Side-chain swaps in a nanobody against a recombinase protein

The target is a resolvase/invertase-type recombinase catalytic domain-containing protein from Streptosporangiaceae.

Target sequence: MITDDMLHTVLRRRAAGERVHDIRKDLIIPTGKRKGGNPSPASIYRALAGYEKSQAYPESAEAARAEFAELRLATG

Starting nanobody, numbered sequentially along the chain: QVQLQESGGGLVQAGGSLRLSCVASGRTFSSGMMVWFRQAPGKERKFVAAIFIRVKFYAESVKGRFTISRDNAKNTVHLQMNSLKPEDTAVYYCHSGSLLSDDRYWGKGTQVTVSS

All structures and outcomes here come from computer prediction, not measurement, and real binding may differ.

Round 1 makes K56L/G97L/L100I/D103E, and predicted affinity rises. In the binder's CDR3, G97 had no steady contact, whereas L97 packs against target R14, whose long side chain offers a partly nonpolar surface. I100 keeps target A49 but lets go of L48, and binder positions 56 and 103 make no lasting contact before or after. Elsewhere, binder M33 gains target L11 and I53 gains target E52, while binder L99 leaves L11 and backbone hydrogen bonds from L99 and S101 to R14 disappear. No single swap can take the credit. All four carry forward into the parent, the best design so far.

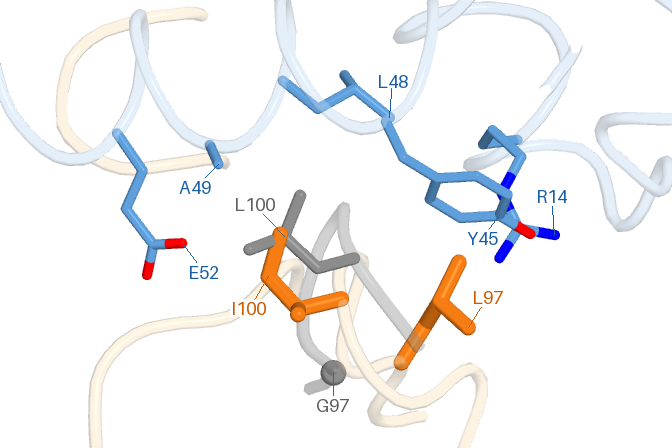
L100I and G97L near target R14, L48 and A49, with old side chains gray, new ones orange and target residues blue. The close-ups each come from a single predicted structure, whose polar contacts are dashed; only those that persist from model to model count as bonds in the text.

Round 2 tries F52W/R54H/L99F, and predicted binding is weaker. In the parent, F52 of CDR2 lies against target L11, Y51 and E52, binder R54 only grazes Q55 and P58, and L99 of CDR3 rests on R14. The variant cannot be placed reliably, so its contacts are unknown. Larger rings at 52 and 99 may crowd the interface, but the parent stays without that being settled.

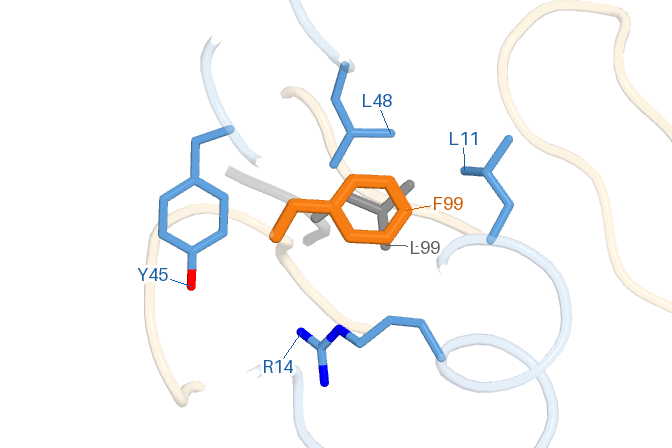
L99F with target L11, R14, Y45 and L48.

The swaps in round 3 are I53V/L97G/I100V/R104S, and predicted affinity falls. Each shortens a contacting binder residue: I53 lay on target E52 and Q55, L97 on R14, I100 on A49 and R104 on G17, whose backbone it also hydrogen-bonded. The variant's position is uncertain. Lost packing plausibly outweighs any relief from removing R104's positive charge near target R14.

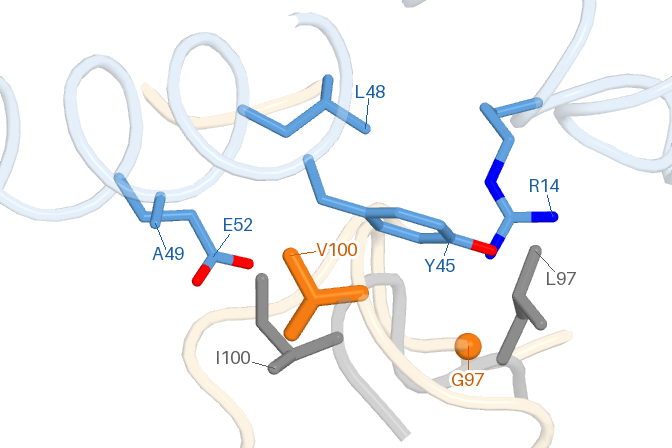
I100V and L97G with target R14, L48 and A49.

Round 4, F52I/R54Y/L99E/R104D, is expected to hurt greatly. Acids at CDR3 positions 99 and 104 might seem good partners for target R14, but no dependable complex emerges. The variant also gives up the leucine that packed on R14 and the ring that covered target L11 and Y51, so the cause could lie in either loop.

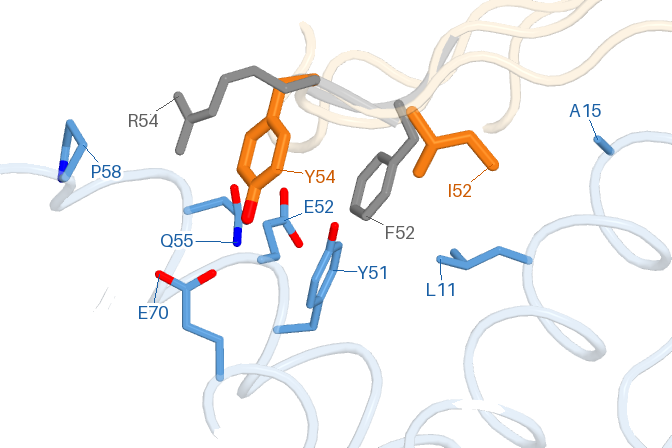
R54Y and F52I, laid onto the parent's pose, with target L11, Y51, E52 and Q55.

With I53F alone in round 5, predicted affinity increases. This CDR2 residue already packed on target E52 and Q55, and phenylalanine keeps both while reaching A56. A broad, flat ring probably covers this stretch of helix better than a short, branched chain. F53 joins the parent.

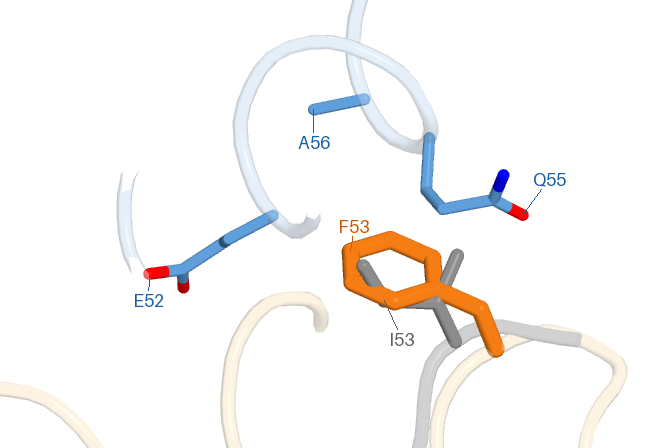
I53F with target E52, Q55 and A56.

Round 6 introduces F52M/S98H/D102F, and predicted binding is much weaker. In the parent's CDR3, S98 only brushes target R14, but D102 forms a salt bridge with it and both hydrogen-bonds to and packs on target Y45. Phenylalanine can make neither polar interaction. That is a likely cost, though binder F52 loses its ring too and the variant has no trustworthy placement to inspect.

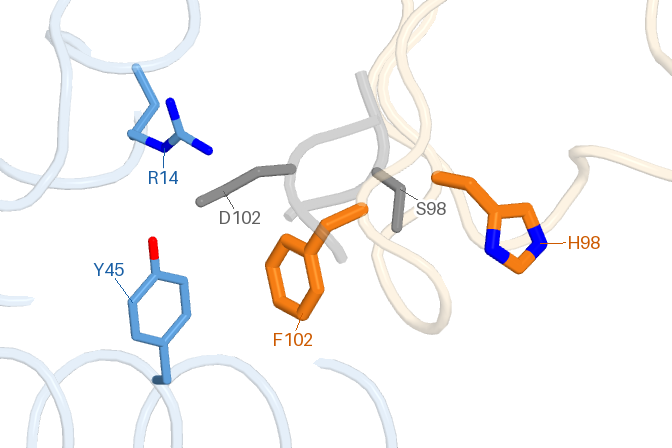
D102F and S98H, laid onto the parent's pose, with target R14 and Y45.

Round 7 tests A50D, and predicted affinity decreases sharply. Binder A50, in CDR2, makes only glancing contact with target A15, and with aspartate there the binding mode becomes uncertain. A larger, charged group probably cannot fit or stay hydrated beside this nonpolar spot. Even a residue with little contact can be hard to replace.

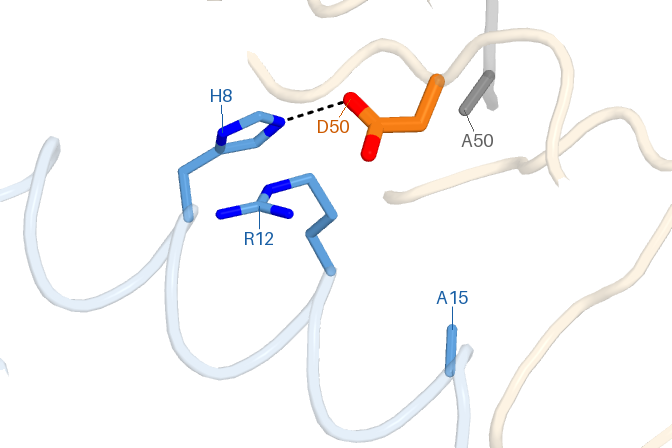
A50D with target H8, R12 and A15.

In round 8, S31R/F53L/F57P proves far inferior by the score. The parent's S31, in CDR1, hydrogen-bonds to and packs on target E52. In CDR2, F53 covers target E52, Q55 and A56, and F57 lies on L11 and R12. Removing both rings could explain the result, but without a reliable structure the three swaps cannot be told apart.

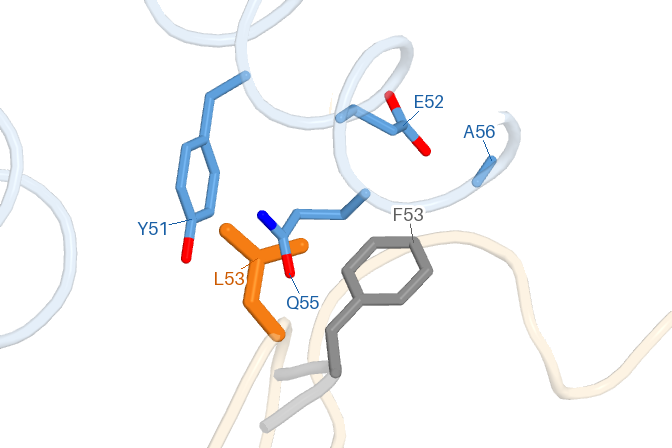
F53L, laid onto the parent's pose, with target Y51, E52, Q55 and A56.

Round 9 makes I100L, and predicted affinity is essentially unchanged. In this comparison both isomers pack on target L48 and A49, suggesting that the patch accepts either branching pattern. The parent keeps I100.

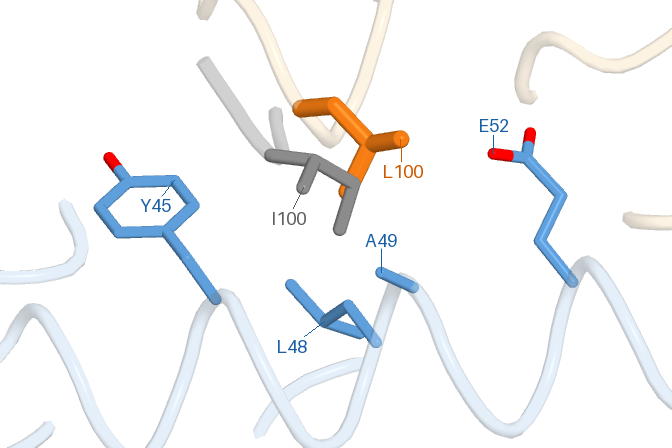
I100L with target Y45, L48, A49 and E52.

Round 10 tries F52Y, which is expected to help. The binder's ring still packs on target L11 and Y51, but its packing against target E52 becomes a hydrogen bond. Tyrosine seems suited to a site that is nonpolar on one side and acidic on the other. Y52 is carried forward.

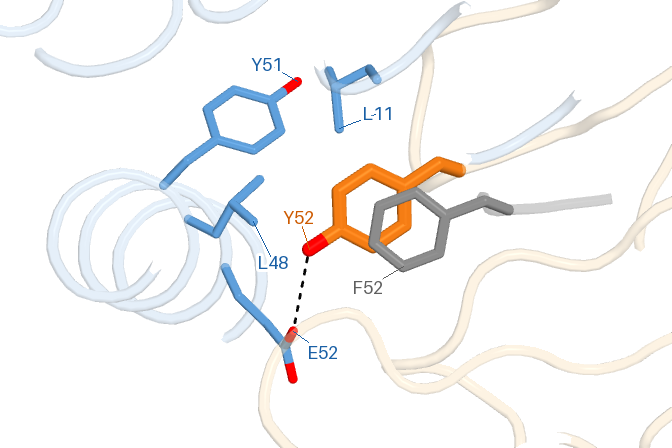
F52Y with target L11, L48, Y51 and E52.

Round 11 applies Y52L/F57I/Y58D to CDR2, and predicted affinity falls steeply. L52 still touches target L11 and Y51 but cannot hydrogen-bond to E52. Where F57 packed on target H8, L11 and R12, isoleucine only skims the surface. Binder position 58 goes from no steady contact to grazing target R72 and L73. New backbone hydrogen bonds from CDR3 to target R14 apparently do not repay these losses and the reduced packing of binder S31, L99 and I100.

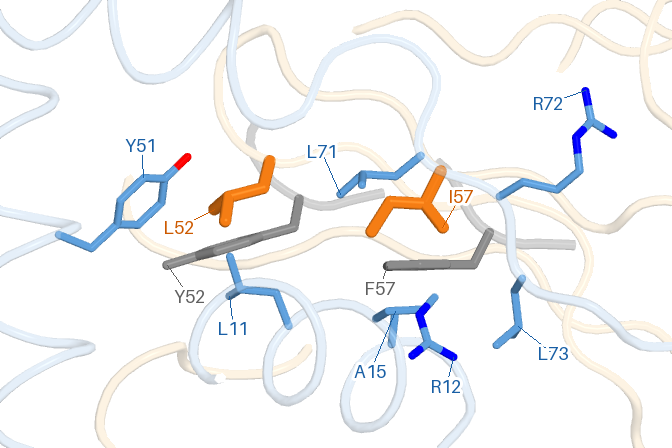
F57I and Y52L with target L11, R12, A15 and Y51.

With V35G/Y52F/L97I/R104K in round 12, predicted binding weakens greatly. Glycine removes the packing of binder V35 on target A15, and F52 gives up the hydrogen bond to target E52. I97 still lies on target R14, and K104 bonds to the backbone of G17 where R104 sat near R14's like charge. Binder L99 and I100 lose target R14 and L48, respectively. Reversing a helpful swap probably contributes, as might a cavity at 35.

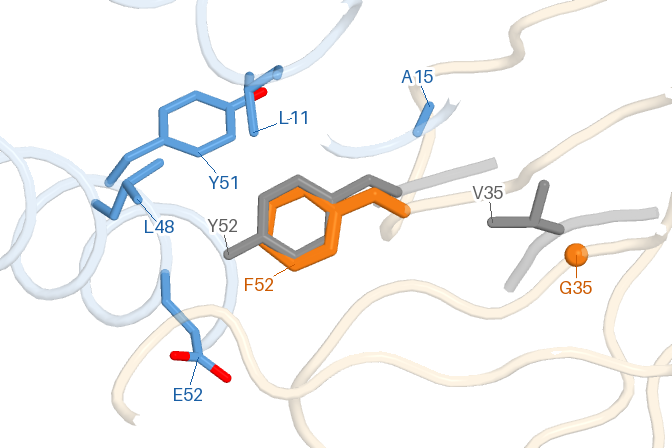
Y52F and V35G with target L11, A15, Y51 and E52.

Round 13 combines F53L/L56D/Y58L/I100N and comes out far inferior by the score. L53 shifts from target E52 and Q55 to Y51 and E52, while polar N100 barely reaches the nonpolar L48 and A49 that isoleucine covered. Binder positions 56 and 58 remain without steady contacts. Binder Y52 also loses its hydrogen bond, and D102 its packing on target Y45, so the damage appears spread across both loops.

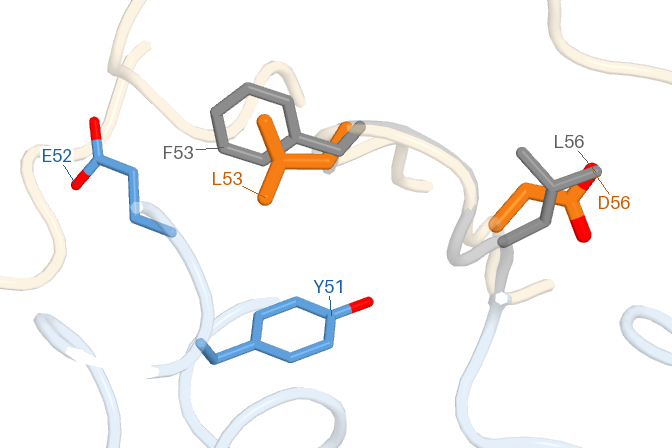
F53L and L56D with target Y51 and E52, the parent laid onto the new pose.

Round 14 tests F53I, and predicted affinity decreases. Isoleucine touches target Y51 and Q55 but no longer E52, and binder S31 loses its packing on E52 as well. This mirrors round 5: in two different parents, the ring is favored at 53.

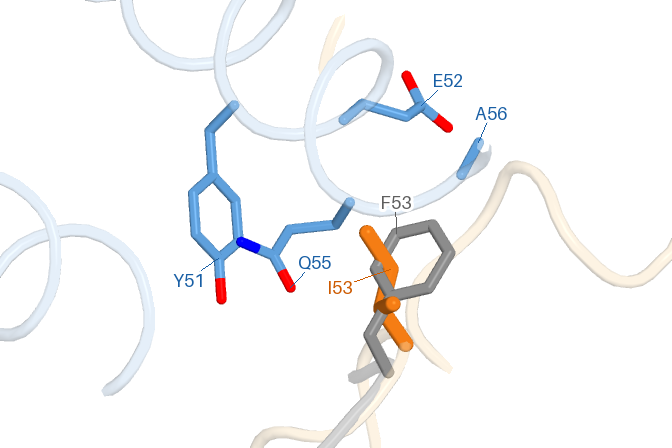
F53I with target Y51, E52, Q55 and A56.

Round 15 returns to I100L, now alongside binder Y52, and predicted binding stays about level. Either side chain again rests on target L48 and A49, and the parent is retained.

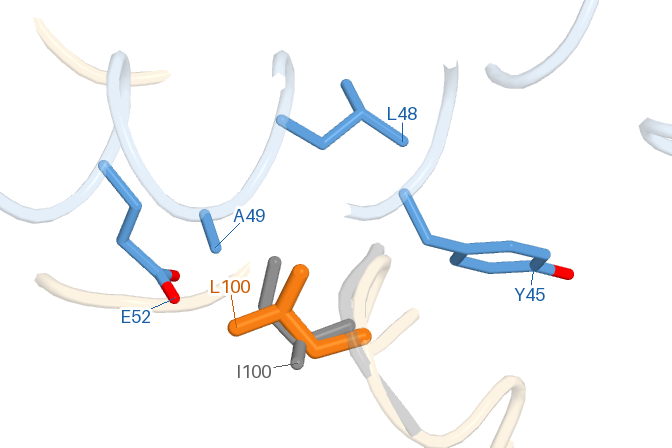
I100L beside target Y45, L48, A49 and E52.

Round 16 makes I100Y, and predicted affinity drops sharply. Tyrosine keeps target L48 and A49, adds Y45 and E52, and hydrogen-bonds to E52, while binder S98 and S101 gain backbone bonds to R14. However, binder D102 loses both its hydrogen bond and its packing with Y45, and S31 loses its packing on E52. The bulky ring probably disturbs its neighbors, a reminder to judge a swap across the whole interface.

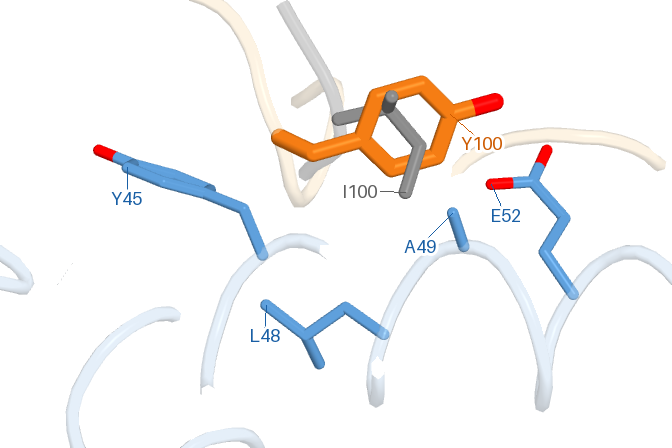
I100Y with target Y45, L48, A49 and E52.

Round 17, F57P on its own, is expected to hurt. Phenylalanine packed on target H8, L11 and R12, whereas proline holds no steady contact, and binder S31 again slips off target E52. Losing the ring's coverage is the simplest explanation, although proline may also strain the backbone.

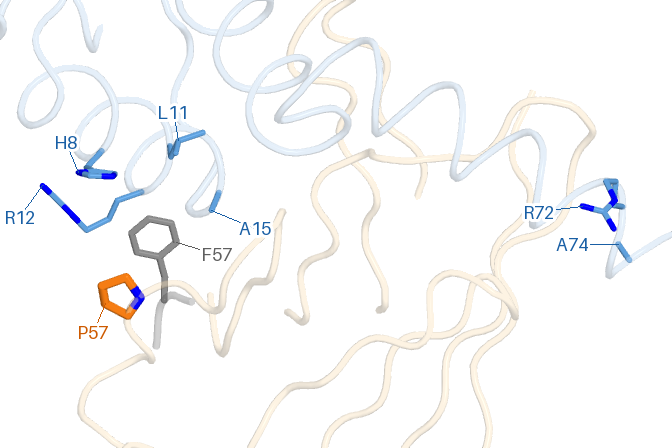
F57P with target H8, L11, R12 and A15.

Round 18 brings S31R/G32D/I100L, and predicted binding is stronger. In CDR1, R31 keeps serine's packing on target E52 and adds a salt bridge, while binder Y52 loses its hydrogen bond to that glutamate. Position 32 has no steady contact as either glycine or aspartate, and L100 packs on target L48 and A49 as before. Since I100L alone was neutral twice, the gain probably comes from CDR1. The salt bridge is the visible candidate, but S31R is never tested alone. All three swaps are kept.

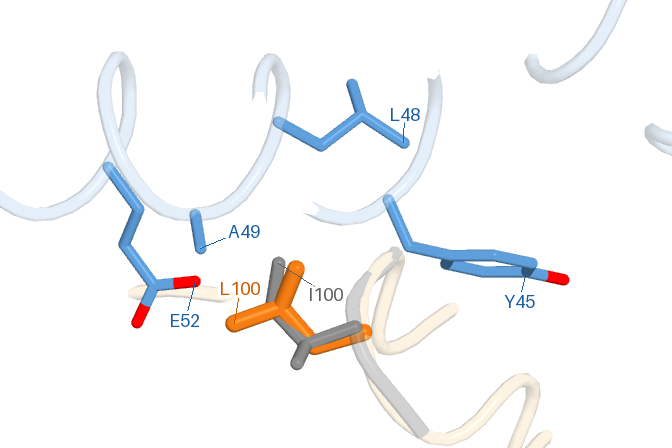
I100L shown against target Y45, L48, A49 and E52.

This last variant is the best overall, with a confidently modelled interface and predicted binding far stronger than at the start. It carries S31R/G32D/F52Y/I53F/K56L/G97L/D103E, with position 100 back at leucine.

Final nanobody: QVQLQESGGGLVQAGGSLRLSCVASGRTFSRDMMVWFRQAPGKERKFVAAIYFRVLFYAESVKGRFTISRDNAKNTVHLQMNSLKPEDTAVYYCHSLSLLSDERYWGKGTQVTVSS

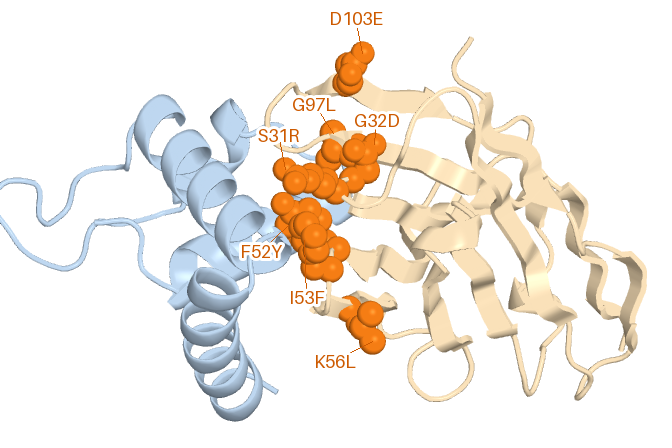
The final complex, with the target pale blue, the binder pale orange and side chains that differ from the start as orange spheres.

The predictions favor broad packing on the target's helices, with charged partners at a few sites. In CDR2 they favor aromatic residues: Y52 on target L11 and Y51, F53 on E52 and Q55, and F57 on H8, L11 and R12. Each is supported by a single-swap comparison. Nonpolar binder residues M33, F37 and F47 cover the target's A15 and A16 patch. In CDR3, the best design sets L97 and L99 against target R14, and either leucine or isoleucine at 100 suits L48 and A49. Binder D102 pairs with target R14 and Y45, and binder R31 with target E52, though neither residue's contribution is isolated.

The predictions disfavor aspartate at binder position 50, tyrosine at 100, isoleucine at 53 and proline at 57. With less certainty, they also argue against combinations that strip the CDR2 rings, shrink nonpolar contacts or remove D102. An added contact is no gain in itself, especially when it costs those already in place.